Biochemist: The target is a NIPSNAP domain-containing protein from Mycobacteriaceae, and the binder is an antibody Fv with heavy (HC) and light (LC) chains, each numbered sequentially.

Target: MFQLRIYTLRSPEALQQYAAIHWARHLETFPAFGVTTHGVWTEASDGANRLVALIGYPPGADPEQVTRQVMASPEFAADMAGFNLDEIVDVQSIPLDPTPFSPIHQRTQEGSK

Starting design: VH: QVQLQHSGGGLEQPGGSLRISCAASGFTSKNYIDSWVRQAPGKGLQWVSTIFEQLLFEHYADSVRGRFTVSRDTSKNMVYLQMNSLRVEDTALYYCVKSVDRREFWGQGTLVTVSS VL: DIQMTQSPATLSVSPGETVTLSCRASQSVDSLLAWYRHKAGQAPMILVSGGNKRQSGAPARFSGSGYGTEFTLTITSLQSEDFAVYYCLQYYTFPKTFGQGTKVEVK

Structure prediction before any mutation:
Amino acid sequence: MFQLRIYTLRSPEALQQYAAIHWARHLETFPAFGVTTHGVWTEASDGANRLVALIGYPPGADPEQVTRQVMASPEFAADMAGFNLDEIVDVQSIPLDPTPFSPIHQRTQEGSK
Amino acid sequence: QVQLQHSGGGLEQPGGSLRISCAASGFTSKNYIDSWVRQAPGKGLQWVSTIFEQLLFEHYADSVRGRFTVSRDTSKNMVYLQMNSLRVEDTALYYCVKSVDRREFWGQGTLVTVSS
Amino acid sequence: DIQMTQSPATLSVSPGETVTLSCRASQSVDSLLAWYRHKAGQAPMILVSGGNKRQSGAPARFSGSGYGTEFTLTITSLQSEDFAVYYCLQYYTFPKTFGQGTKVEVK
Repeated sequence: MFQLRIYTLRSPEALQQYAAIHWARHLETFPAFGVTTHGVWTEASDGANRLVALIGYPPGADPEQVTRQVMASPEFAADMAGFNLDEIVDVQSIPLDPTPFSPIHQRTQEGSK
Repeated sequence: QVQLQHSGGGLEQPGGSLRISCAASGFTSKNYIDSWVRQAPGKGLQWVSTIFEQLLFEHYADSVRGRFTVSRDTSKNMVYLQMNSLRVEDTALYYCVKSVDRREFWGQGTLVTVSS
Repeated sequence: DIQMTQSPATLSVSPGETVTLSCRASQSVDSLLAWYRHKAGQAPMILVSGGNKRQSGAPARFSGSGYGTEFTLTITSLQSEDFAVYYCLQYYTFPKTFGQGTKVEVK
């Protein structure tokens, strides 16, 4: 199962810090929980200071339960060291099913999940 | 005007359970970070827990992990602390703290007493 | 866990004096440090965050300084409401930790 995560940051400075430092650390942390990262972007224009990530969850897993395990872990706390959580204004999560022709597939879209 | 109203304190025996709560009013933002901070008699301030529900984030001080659970009812703008397996050292004045838009708001606290 | 050590433990001073309180972290907390004043019978009041950012509602006589492991709070021209206990708090990483407090009392 895939999920699109949209984080709104309070300022361009908070967005840059979150993207360049803290989200980069998640790339090392998330695989230990079976969470895959398929892309991480910052909004290209002067919009709402958003970071967008496409992530995948283990087959048969409950995404909320896995996310709570990640967020409660010492590894996640270490990822977030130096970042004030109050700089995150909003978090949206959109569950996604890949189409058969999606170029992002295989490990999570195997109808064989 | 932002106000935080505490309820649910009282006296319990060791091993017992108690739930304390904090009601918020006057807020216009939906996105809040809620914390509990306590002060035992004659002691300093101790951070207890933080919840940021939109991030599915919750963390606890080591001394309470596994015994206390923080939760939020967004429709009622309530935050709760469920305290199980209470110990004498959990005796304290418990403050709810709400962070929003780089501002911080404190309730006046509720007293929890644990004694046999 | 990051330990926060405050000094002095107690400070006896007269109204109108200028005082400096110290807070030391066991490892760097960058600028993610806050200062609180706690008067008996009241909720704690945040004075400074980010090491040196005075908070809305905090009197101008409070100023914070420091980065990394060493931080100070300066109170100029002490007022009667400033005789209280002061705490530093690191929010660099979880668990958040307070210092043990500095009591500022009237001489």

Where is the site?

Structural biologist: It spans helical target residues such as R68, F76 and L85, loop residues such as R10 and G82, and the V89–V91 strand. All structures and binding outcomes here are computed, not measured. Each trial mutates the template, the best design so far.

Biochemist: Consider HC Q to S at position 54 with LC P to D at position 95. Does predicted binding rise, fall or hold?

Structural biologist: It falls sharply, leaving no reliable pose. HC Q54 hydrogen-bonds to target D90, which serine may not reach. LC P95 has no steady contact, so contacts cannot explain its role.

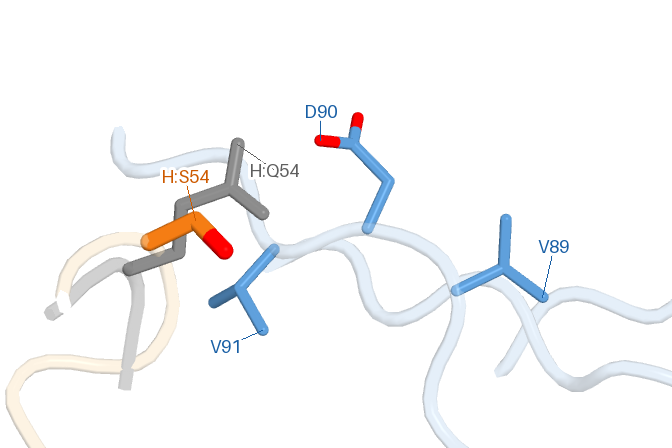
HC Q to S at position 54 overlaid on the template pose, old side chain gray, new orange, and target V89, D90 and V91 blue. These views use one predicted model apiece and draw its polar contacts as dashes; some don't hold up in repeat predictions, and the text doesn't count them.

Biochemist: Can I order HC E to V at position 53 and F to I at position 57 without losing binding?

Structural biologist: No, predicted binding collapses. In CDR-H2, E53 forms a salt bridge with target R68, and F57 rests against target F76 and L85. Valine removes the charge and isoleucine the ring; either could matter.

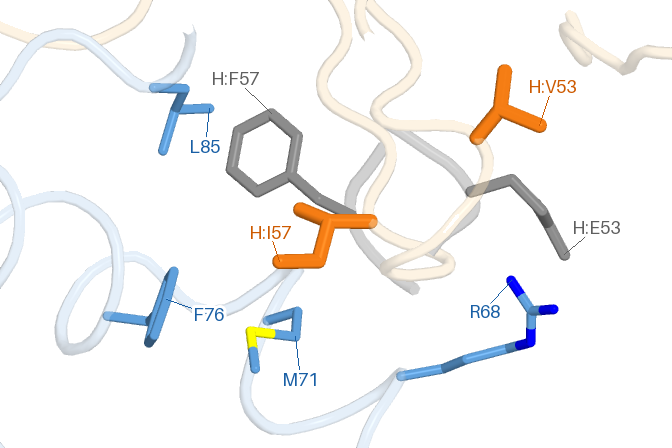
The HC 53 and 57 mutations overlaid on the template pose, with target R68, F76 and L85.

Biochemist: Do HC L to N at position 56, S to N at position 99 and R to A at position 102 undermine the template?

Structural biologist: Yes, severely; no convincing complex is predicted. HC L56 lies against target E64, T67 and R68, S99 grazes D86, and R102 pairs with E87. Lost hydrophobic surface and charge pairing are plausible causes.

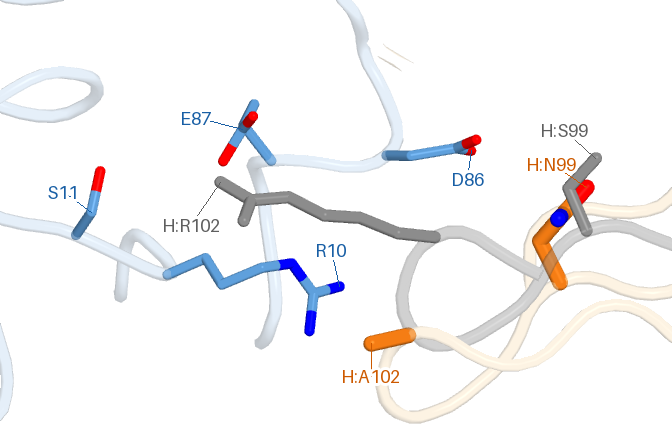
The HC 99 and 102 mutations, with target R10, D86 and E87.

Biochemist: Do HC L to V at position 56, LC L to Y at position 32 and LC Y to F at position 91 leave binding unchanged?

Structural biologist: No, modelled binding plunges, with no dependable pose. Valine shortens HC 56, tyrosine may crowd target G82 where LC L32 sits, and LC 91 loses its hydroxyl beside target N84.

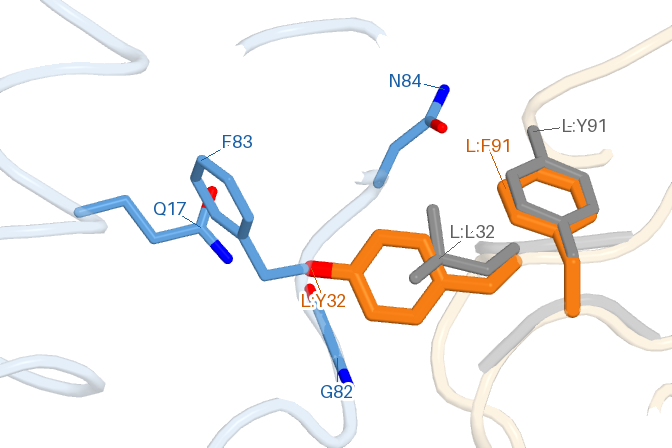
The LC 32 and 91 mutations overlaid on the template pose, with target G82, F83 and N84.

Biochemist: Predict the outcome of HC N to W at position 31, LC L to H at position 32 and LC Y to L at position 92.

Structural biologist: Complex formation is predicted to be strongly disfavoured. HC N31 hydrogen-bonds to target V89's backbone, which bulky tryptophan may prevent. LC L32 and Y92 both cover target G82, so that fit could suffer too.

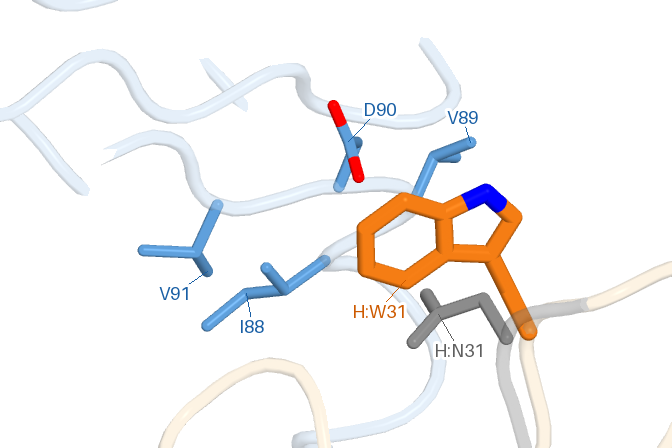
The HC 31 mutation overlaid on the template pose, with target I88 through V91.

Biochemist: Consider HC F to S at position 52, F to Y at position 57 and D to E at position 101. Which way does binding move?

Structural biologist: Far down in the prediction, without a credible pose. Serine removes the ring covering target I88, tyrosine brings a hydroxyl toward hydrophobic F76 and L85, and glutamate lengthens R10's salt-bridge partner. Their effects are inseparable.

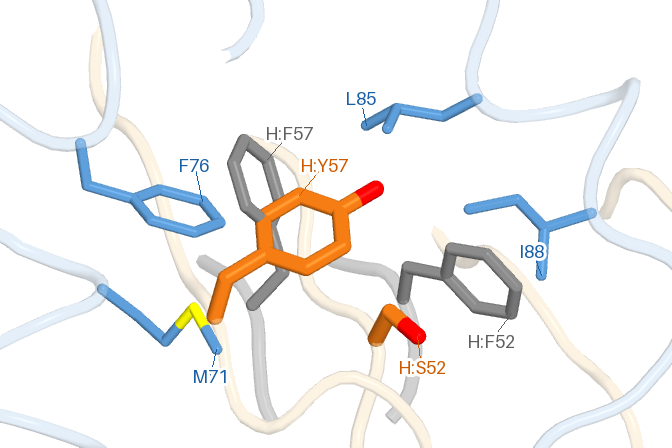
The HC 52 and 57 mutations, with target F76, L85 and I88.

Biochemist: Can I safely order HC Y to S at position 32, HC Q to S at position 54 and LC Q to A at position 55?

Structural biologist: Yes, binding is predicted to improve, and this becomes the template. HC 54 trades its hydrogen bond to target D90 for contact with V91, while HC R102 loses a backbone hydrogen bond to D86. Both bonds appear dispensable. The other two positions make no steady contact before or after, and no single mutation earns the credit.

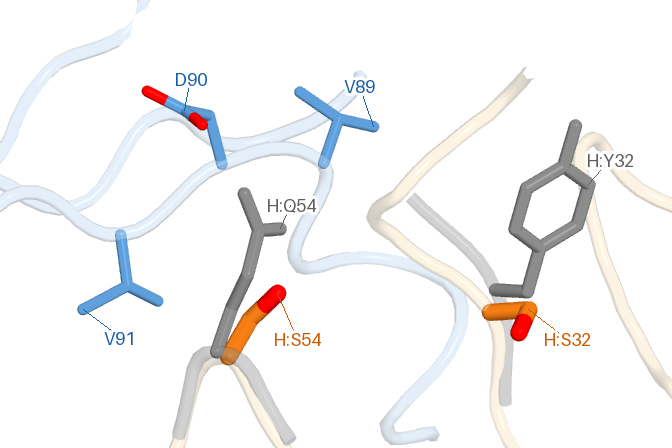
The HC 32 and 54 mutations, with target V89, D90 and V91.

Biochemist: Do HC F to M at position 52, HC V to P at position 100 and LC N to D at position 52 undermine this template?

Structural biologist: No, predicted binding roughly keeps pace, and the template stays. Methionine preserves the hydrophobic contact with target I88, suggesting a ring is unnecessary. The other two positions remain out of steady contact.

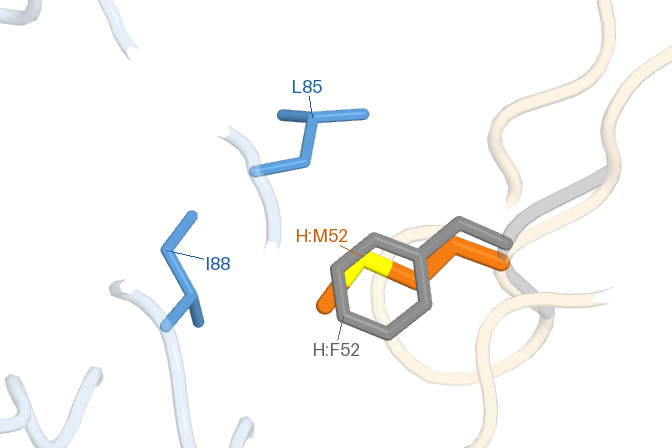
The HC 52 mutation, with target L85 and I88.

Biochemist: Do LC L to Y at position 32 and Y to T at position 92 leave binding unchanged?

Structural biologist: No, predicted binding drops steeply and the pose becomes uncertain. LC L32 fits against target G82 and F83, while Y92 covers A81 and G82 and hydrogen-bonds to G82, backbone to backbone. Resizing both may spoil this close approach.

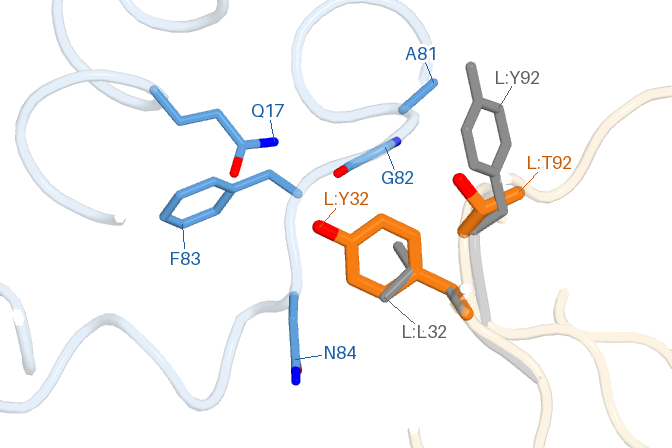
The LC 32 and 92 mutations overlaid on the template pose, with target A81 through N84.

Biochemist: Predict the outcome of HC F to L at position 52 with LC Y to R at position 92.

Structural biologist: The complex is heavily disfavoured, with no trustworthy predicted pose. Arginine puts a flexible, charged chain where a ring covers target A81 and G82. Branched leucine might also fit target I88 poorly.

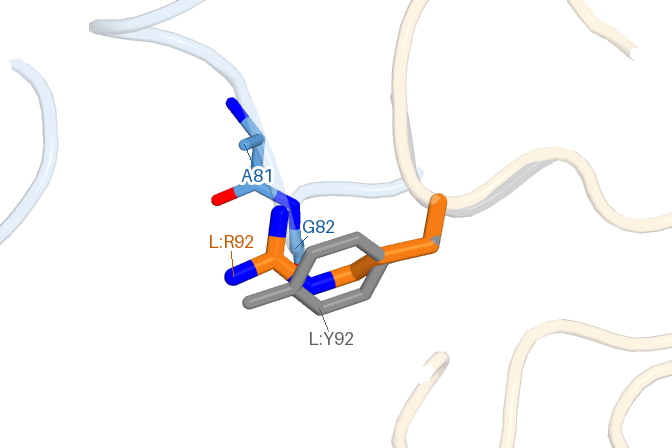
The LC 92 mutation overlaid on the template pose, with target A81 and G82.

Biochemist: Consider LC L to V at position 32 and F to K at position 94. What happens to binding?

Structural biologist: It is predicted to fall drastically, leaving no clear pose. Valine may fall short of target G82 and F83, and lysine brings charge where LC F94 meets hydrophobic target L85.

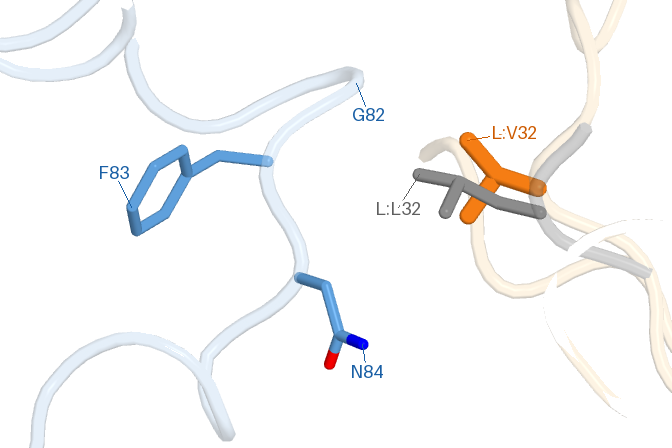
The LC 32 mutation, with target G82, F83 and N84.

Biochemist: Can I order HC L to Y at position 56, HC D to Y at position 101 and LC Y to N at position 91 without losing binding?

Structural biologist: No, predicted binding drops. HC Y56 retains target E64, T67 and R68, and HC 101 only brushes R10 before and after. However, the smaller LC N91 loses target N84, and HC L55 shifts from M71 to V91, either of which could contribute.

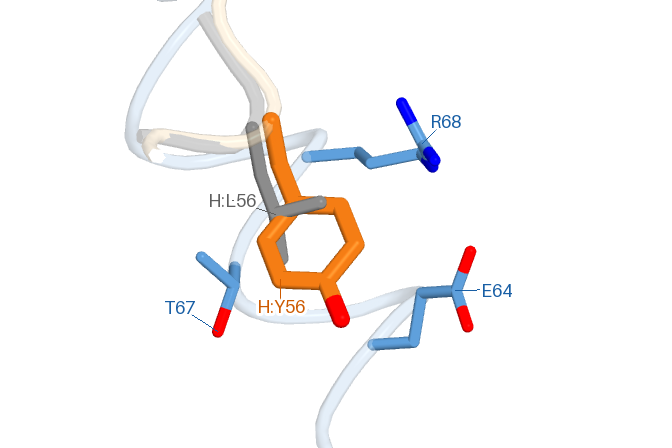
The HC 56 mutation, with target E64, T67 and R68.

Biochemist: Do HC E to S at position 53, F to I at position 57 and S to R at position 99 undermine the template?

Structural biologist: Yes, badly; no reliable complex is predicted. The salt bridge to target R68 and the ring against F76 and L85 again go together. Arginine also replaces a small serine that here hydrogen-bonds to target D86.

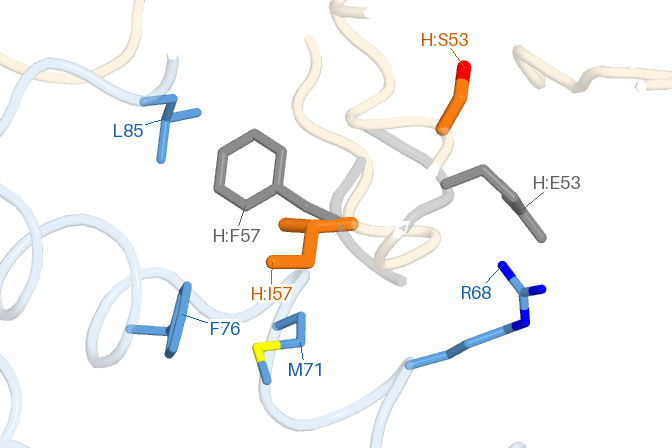
The HC 53 and 57 mutations overlaid on the template pose, with target R68, F76 and L85.

Biochemist: Do HC I to Y at position 33 and L to Y at position 56 leave binding unchanged?

Structural biologist: No, modelled binding plummets, with no settled pose. HC I33 nestles against target L85 and D86. Since HC Y56 kept its contacts earlier, crowding at 33 is the likelier, though unproven, cause.

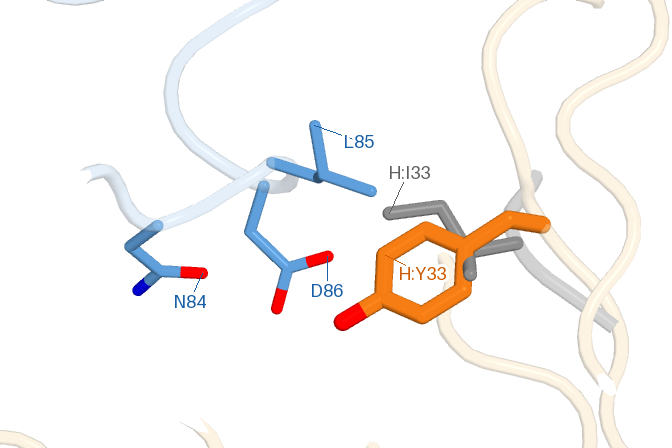
The HC 33 mutation overlaid on the template pose, with target N84, L85 and D86.

Biochemist: Predict the outcome of HC F to M at position 52 with LC P to D at position 95.

Structural biologist: Complex formation is predicted to be much more favourable, making this the template. HC M52 reaches target L85 as well as I88. LC D95 makes no steady contact, but neighbouring F94 gains target F76, A77 and M80, while LC T93 leaves A81. Replacing proline may let CDR-L3 resettle. Yet M52 appeared in a neutral trial and D95 in a strongly unfavourable one, so context seems to matter.

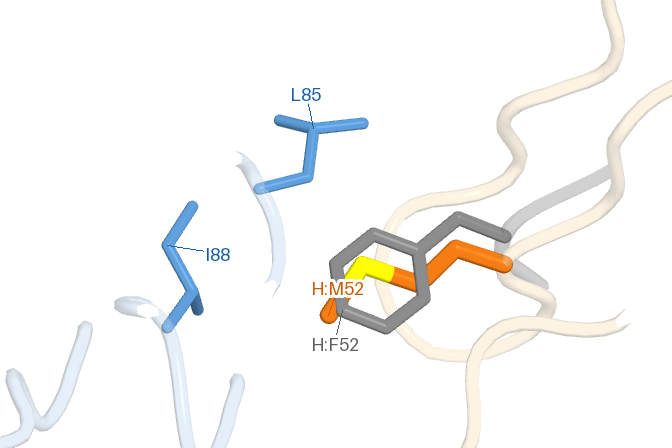
The HC 52 mutation, with target L85 and I88.

Biochemist: Which design is best overall, and what does this target want?

Structural biologist: This last one, predicted to bind far better than the start. It carries HC S32, M52 and S54 with LC A55 and D95.

Final design: VH: QVQLQHSGGGLEQPGGSLRISCAASGFTSKNSIDSWVRQAPGKGLQWVSTIMESLLFEHYADSVRGRFTVSRDTSKNMVYLQMNSLRVEDTALYYCVKSVDRREFWGQGTLVTVSS VL: DIQMTQSPATLSVSPGETVTLSCRASQSVDSLLAWYRHKAGQAPMILVSGGNKRASGAPARFSGSGYGTEFTLTITSLQSEDFAVYYCLQYYTFDKTFGQGTKVEVK

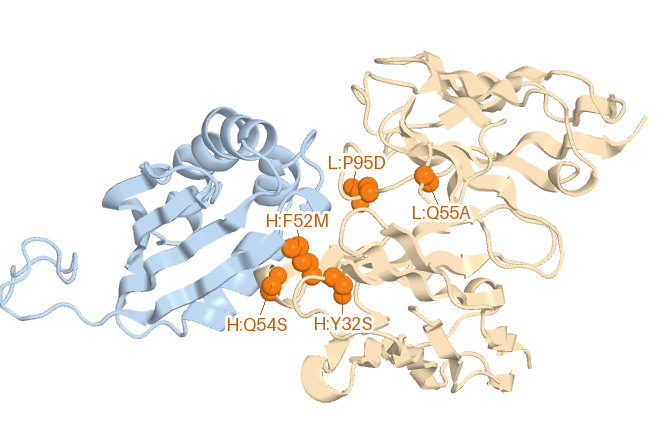
The final complex, target pale blue and binder pale orange, with mutated side chains as orange spheres.

The predictions favour hydrophobic cover around target F76, L85 and I88, from HC I33, flexible M52, aromatic F57 and LC F94. HC L55 and L56 extend it toward target M71 and T67. Acidic HC E53 and E58 pair with target R68, and HC D101 with R10, while HC N31 hydrogen-bonds to V89's backbone. LC L32, Y91 and Y92 fit target A81, G82 and N84.

Although mutations always come in groups, the predictions argue against bulk at HC 31 or 33, charge at LC 92 or 94, replacing LC L32, and giving up HC E53 and F57 together.